Interviewer: The target is a HIRAN domain-containing protein from Microbacteriaceae: MKLFSFGRSDSDPLPAGDRGSGKLDDYDYELRPKSKRGDTFLGIADSLPHQDELARVHALGEEEITAVIPRRTIEEERTDAPMPVRLFANHRPTDLVGYVPRGLENVVEAALARLTEAGKQPRIPARIVKGKGGLRVQLLMHETRG
The starting design is a 90-residue minibinder: GKPIKFSPKDLKKYQRQFEYAHDRIKDNEELKRLYFRLKRKFARLVEAMIEKGFEEEEEEDYDEKEIEKMVKEIDKEFKDFMKIIRKVNQ

A model of the two together, with the target as the first chain:
């Protein structure tokens, strides 16, 4: 059996589901904002190893960046493979900046489908924010609806 | 609203449980079926919460009870699934 390398930008294997007991603040959500016009967002996982790339993109100063998240193949869906996340900024995709959090893959894929059905590019609006331990990426789910 | 029984913070708990389960279901087809069933229900819950966020303050109808039902159902199924996963992977 060979080591699979999908879900990595370098040579590490898939992100392990056994990241210890985990801190809940490693994942960030705002599904029910305080105001009606507040953002609903999903924070991506594993952004901390990608701080140089995130800092580079953040420094571009673009207000509206998007996330490029390739649709999974049938085999990747069958094994529930991780979904790597890149940003789209300055007219091109970035290096890997994290992963769709486990359990949310179907939510993200539904958002991509909604964008396609609306005739939009299948890239989810995103933003870079300062979070615990560094820069984080938020997927702006409210902007995929409608 | 209602007193907080469930919040986005509580949903992160289930996400950690999916992360724990992902590598532990391996090639067990029965565990895979339970896992994907839970993922589909979790995705429906998250979508319902997102949809409700656009409507909560200005809509006459309020689906909080429906979301609470979904959370209770998922919580029960998750507990049952995690018991099976831990037993199989002891």
């Amino acid at each position: 059996m060979k080591l699979f390398s999908f879900g990595r930008s370098d040579s590490d294997p898939l992100p392990a589901g056994d990241r210890g007991s985990g801190k809940l603040d490693d994942y960030d959500y705002e599904l029910r904002p305080k105001s009606k016009r507040g953002d609903t967002f999903l924070g991506i996982a594993d952004s901390l190893p990608h701080q140089d790339e995130l800092a580079r993109v953040h420094a571009l100063g673009e207000e509206e960046i998007t996330a490029v998240i390739p649709r999974r193949t049938i085999e990747e869906e069958r094994t529930d493979a991780p979904m790597p996340v890149r940003l789209f900024a300055n007219h091109r995709p970035t290096d890997l900046v994290g992963y769709v959090p486990r359990g949310l893959e179907n939510v993200v894929e539904a958002a991509l489908a909604r964008l396609t059905e609306a005739g939009k590019q299948p890239r989810i609006p995103a933003r870079i924010v300062k979070g615990k331990g560094g820069l984080r990426v938020q997927l702006l789910m409210h902007e995929t609806r409608g | 609203g209602k007193p907080i029984k469930f919040s986005p913070k509580d949903l992160k708990k289930y996400q950690r449980q999916f992360e724990y389960a992902h590598d532990r279901i391996k090639d067990n087809e029965e565990l895979k079926r339970l896992y994907f069933r839970l993922k589909r229900k979790f995705a429906r819950l998250v979508e319902a919460m997102i949809e409700k966020g656009f409507e909560e303050e200005e809509e006459e109808d309020y689906d909080e009870k429906e979301i609470e039902k979904m959370v209770k159902e998922i919580d029960k199924e998750f507990k049952d699934f995690m018991k099976i996963i831990r037993k199989v992977n002891q």
How does it sit?

Designer: Its first two helices lie across the target's Arg102-Gly103-Leu104 loop, with polar contacts around target Asp80 and hydrophobic packing around target Leu31. All structures and binding effects here are predictions and may be mistaken.

Interviewer: What does Gly53Ala do in the binder's second helix?

Designer: It is computed to be neutral. Glycine grazes target Leu31 and Pro33, and the added methyl only extends that light contact to Thr40. Glycine stays.

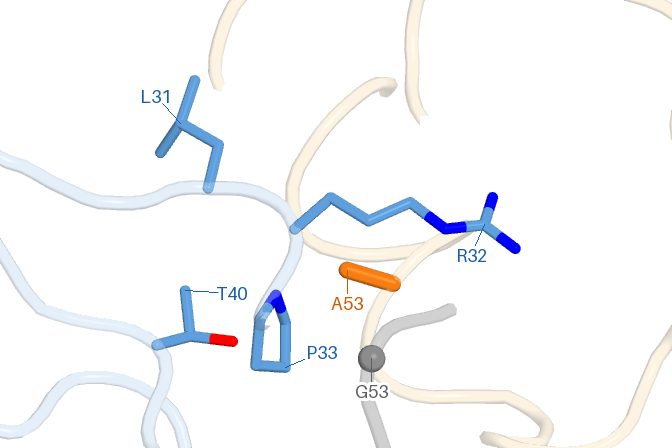
Gly53Ala near target Leu31, Pro33 and Thr40, with the old side chain gray, the new one orange and target residues blue. These views use one predicted model apiece and draw its polar contacts as dashes; the text follows the consensus of the predictions, so the two can differ.

Interviewer: And Tyr35Met, in the same helix?

Designer: The design is far less likely to bind, by the model. Tyrosine packs against target Asp80 and hydrogen-bonds to it. With methionine, no reliable pose emerges, suggesting that the hydroxyl, the ring or both anchor the binder.

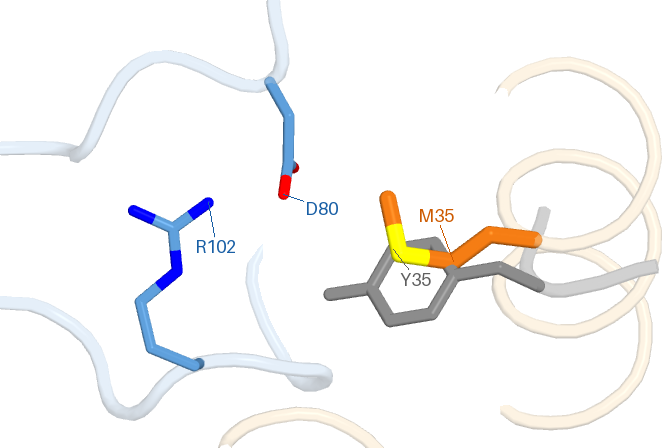
Tyr35Met with target Asp80 and Arg102.

Interviewer: What about Phe42Lys, two turns along?

Designer: That is expected to hurt badly. Phenylalanine covers target Gly103 and Leu104, while the lysine version has no dependable placement. Burying a charge against this nonpolar patch is probably costly.

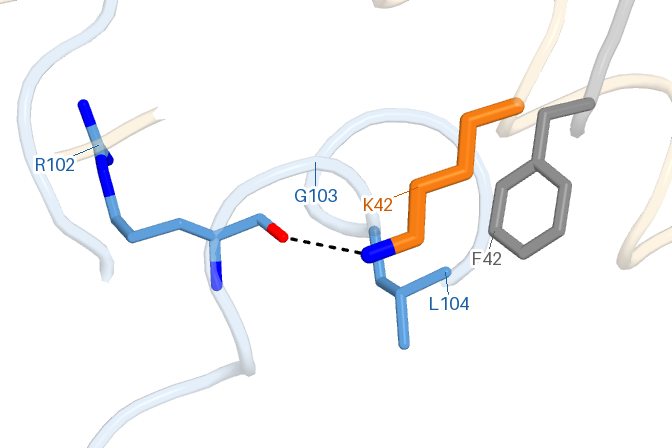
Phe42Lys with target Arg102, Gly103 and Leu104.

Interviewer: How does Glu47Arg/Glu55Gln/Glu56Ile fare?

Designer: It is computed to be unfavorable. Binder Glu47 forms salt bridges with target Arg114 and Arg145, whereas arginine merely rests on Val107. Ile56 gives up a salt bridge to target Arg32, and Gln55 loses a faint contact with Lys36. Removing acids from a basic surface is the likely problem, though the substitutions cannot be separated.

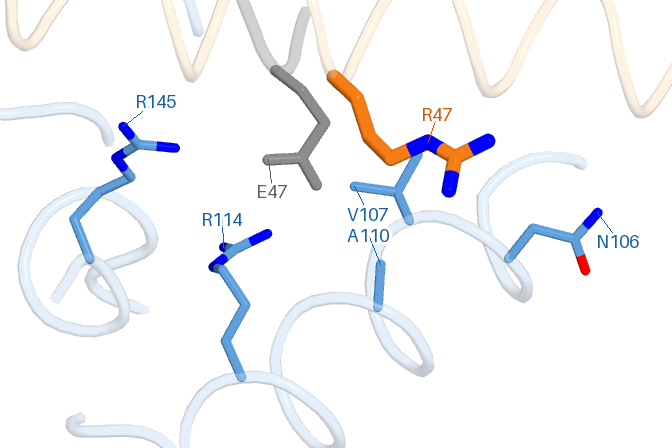
Glu47Arg with target Val107, Arg114 and Arg145.

Interviewer: And Glu19Arg/Tyr20Leu/Glu58Lys?

Designer: Binding is expected to change little. In the first helix, binder position 19 trades packing on target Arg102 for a salt bridge to Asp46, perhaps an even exchange. Positions 20 and 58 have no lasting contact before or after. None is kept.

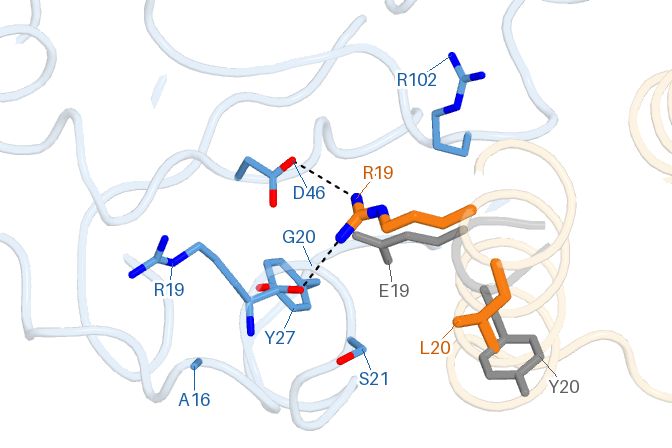
Glu19Arg/Tyr20Leu with target Arg19, Tyr27, Asp46 and Arg102.

Interviewer: What happens with Lys39Arg/Ala43Gly/Ile50Val, all in the second helix?

Designer: The set is computed to be strongly unfavorable. Binder Lys39 bridges target Asp80 and Glu105; arginine keeps only the Asp80 bridge and sits near the like-charged Arg102. Val50 holds target Leu31 and gains Val107 but loses Thr40 and Met141. Gly43 loses a light touch on target Val107 and may loosen the helix. Any of these could contribute.

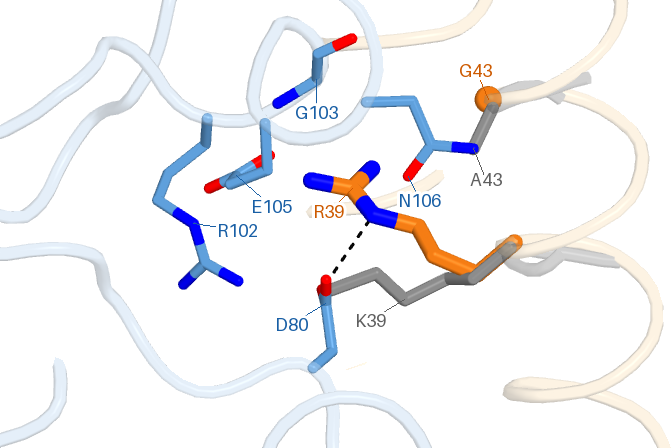
Lys39Arg/Ala43Gly with target Asp80, Arg102 and Glu105, the old binder overlaid on the new pose.

Interviewer: What does Tyr20Arg do alone?

Designer: The design is about as likely to bind, by the model. Tyrosine has no steady partner here, and arginine just brushes target Asp10, apparently too lightly to matter. Tyrosine remains.

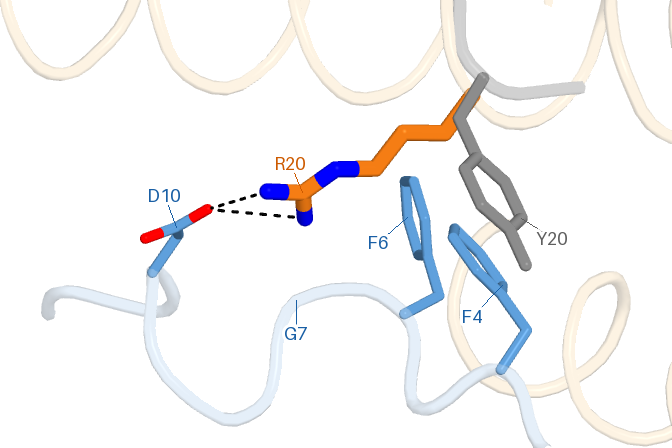
Tyr20Arg with target Phe4, Phe6 and Asp10, the old binder overlaid on the new pose.

Interviewer: And Lys39Arg/Glu51Asp/Glu64Trp?

Designer: This step is expected to hurt greatly. Arg39 keeps both of lysine's salt bridges but again approaches target Arg102. Asp51 preserves a bridge to target Arg145, while Trp64, in the third helix, replaces a bridge to Arg32 with packing. Two poor results with Arg39 make it suspect, but neither isolates it.

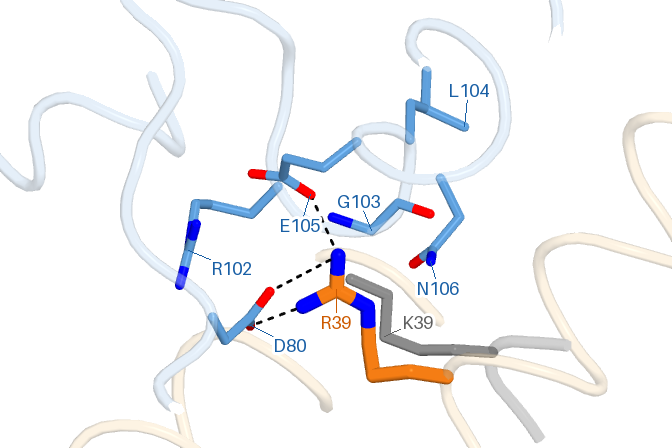
Lys39Arg with target Asp80, Arg102, Gly103 and Glu105.

Interviewer: How about Met82Leu, in the third helix?

Designer: It is computed to be favorable and becomes the best design so far. Methionine has no steady target contact, whereas leucine packs on target Pro13 and Leu14. The pose shifts, and binder Arg16, Gln17 and Tyr20 meet target Arg19, Leu14 and Asp18, respectively. The benefit plausibly comes from engaging this additional loop.

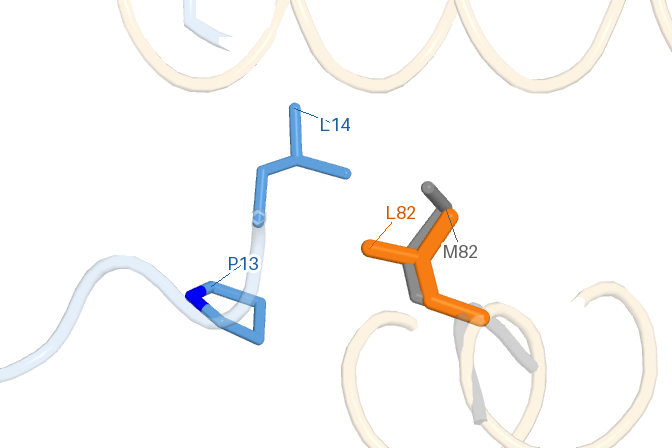
Met82Leu with target Pro13 and Leu14, the old binder overlaid on the new pose.

Interviewer: On that background, what does Lys12Thr/Ile50Met/Asp75Glu do?

Designer: It makes the design more likely to bind, by the model, so all three substitutions carry forward. Binder Ile50 by now packs only on target Thr40; the longer, flexible methionine also reaches Leu31 and Met141. Thr12 surrenders lysine's packing and its salt bridge to target Asp25, barely reaching Tyr27, and position 75 stays off the interface. Fuller packing at 50 is a reasonable explanation, but an unproven one.

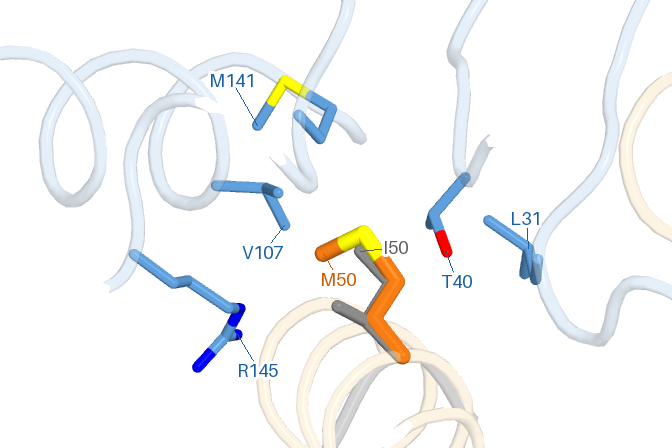
Ile50Met with target Leu31, Thr40 and Met141.

Interviewer: What about Glu51Asp by itself?

Designer: It is computed to make little difference against the best design so far. Aspartate turns a now marginal contact with target Arg145 into a salt bridge, but an exposed ion pair may gain little in water. Glutamate stays.

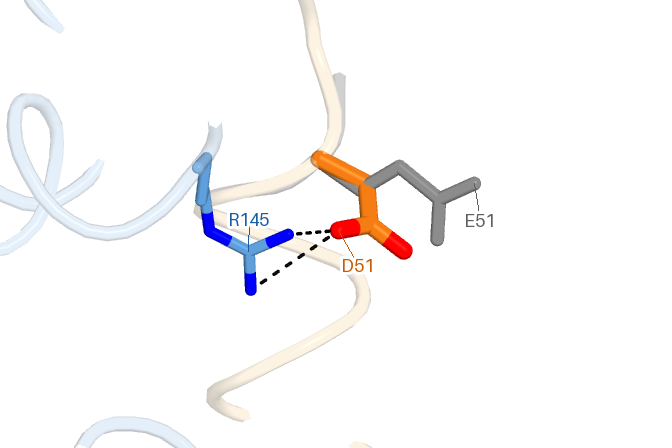
Glu51Asp with target Arg145.

Interviewer: And Leu11Gln, in the first helix?

Designer: That is expected neither to help nor to hurt, and is not kept. Leucine's packing on target Tyr29 and Leu31 disappears, as does binder Gln15's hydrogen bond to Tyr29. Binder Glu51 gains a bridge to target Arg145, which might compensate, or this edge may simply be dispensable.

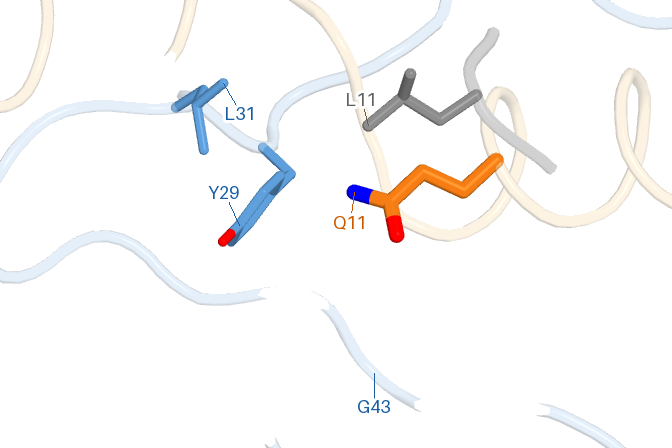
Leu11Gln with target Tyr29 and Leu31.

Interviewer: What does Glu47Tyr do?

Designer: The design becomes much less likely to bind, by the model. Tyrosine lies on target Val107 but forfeits the bridges to Arg114 and Arg145, and binder Met49 and Phe54 lose some packing. Together with the earlier arginine, this suggests the position needs a negative charge.

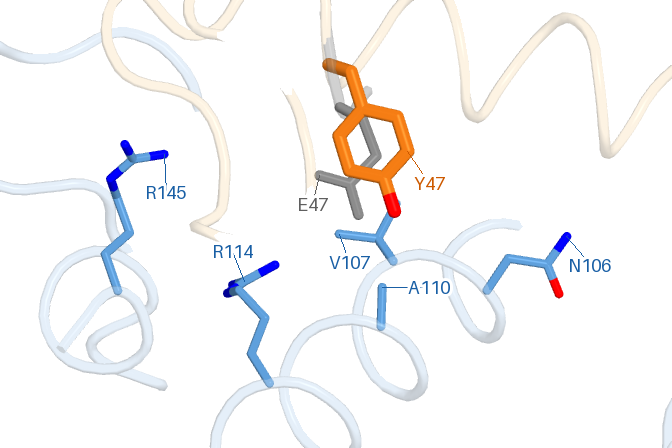
Glu47Tyr with target Val107, Arg114 and Arg145.

Interviewer: And Lys5Gln/Phe42Val/Lys79Glu?

Designer: The combination is computed to be roughly neutral and is set aside. Binder positions 5 and 79 make no steady contact either way. Valine loses target Leu104 and only skims Gly103, so the contacts don't explain the tolerance. Given the lysine result, staying nonpolar at 42 may matter more than size.

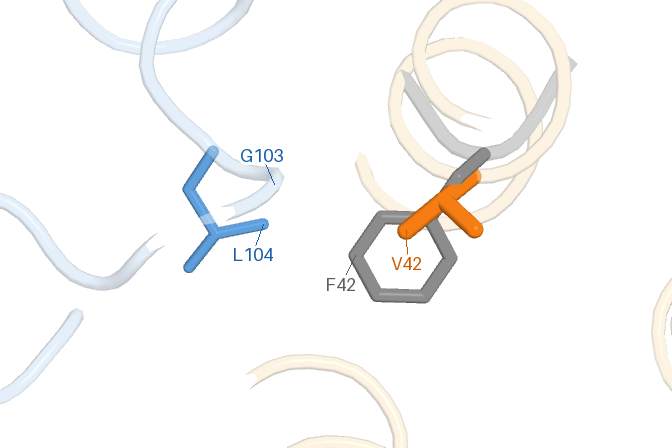
Phe42Val with target Gly103 and Leu104.

Interviewer: How does Met49Pro fare, within the second helix?

Designer: It is expected to hurt severely. Methionine packs on target Leu31 and Arg32, and proline holds neither. Binder Leu11 and Gln15 also let go of target Tyr29. Proline lacks a backbone amide hydrogen, so it probably distorts the helix too.

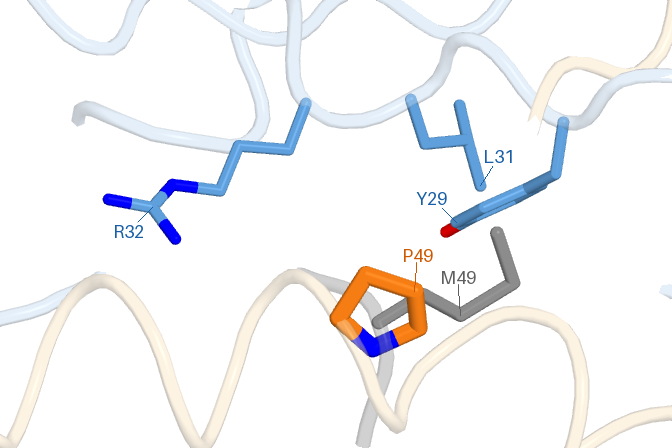
Met49Pro with target Tyr29, Leu31 and Arg32.

Interviewer: And His22Phe, in the first helix?

Designer: It is computed to be unfavorable. Histidine hydrogen-bonds to target Arg102 and to the backbone of Thr79 and Asp80. Phenylalanine still packs on the latter two but has no ring nitrogens for those bonds, which likely explains the decline.

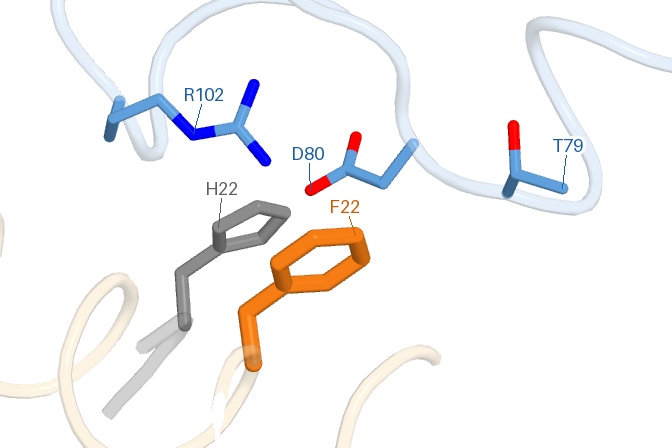
His22Phe with target Thr79, Asp80 and Arg102.

Interviewer: Which design comes out best?

Designer: The one carrying Lys12Thr/Ile50Met/Asp75Glu/Met82Leu. It has a confidently modelled interface and is predicted to bind better than the start, although Leu82's direct contacts do not persist. Its sequence is: GKPIKFSPKDLTKYQRQFEYAHDRIKDNEELKRLYFRLKRKFARLVEAMMEKGFEEEEEEDYDEKEIEKMVKEIEKEFKDFLKIIRKVNQ

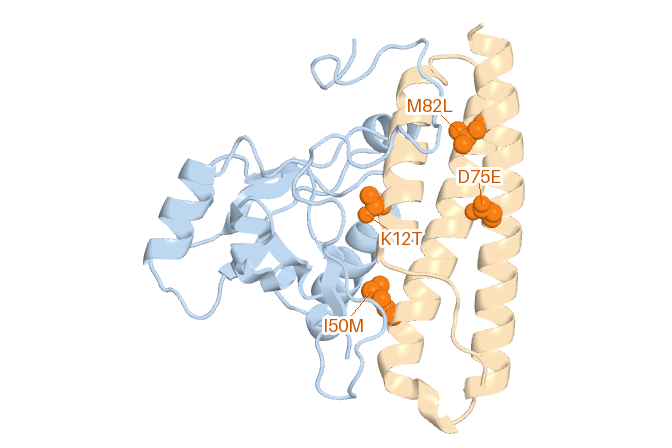
The final complex, target pale blue and binder pale orange, with side chains that differ from the start as orange spheres.

Interviewer: So what does this target want from a binder?

Designer: The predictions favor hydrogen-bonding rings at binder 22 and 35 around target Asp80, and an acid at 47 facing target Arg114 and Arg145. They favor a nonpolar residue at 42 over target Gly103, methionine at 49 beside target Leu31, and leucine at 82. Grouped substitutions lend weaker support to lysine at 39 and methionine at 50. Binder positions 11, 20, 51 and 53 tolerate the changes tried. The things to avoid are lysine at 42, proline in the second helix, and trading the polar anchors for packing alone.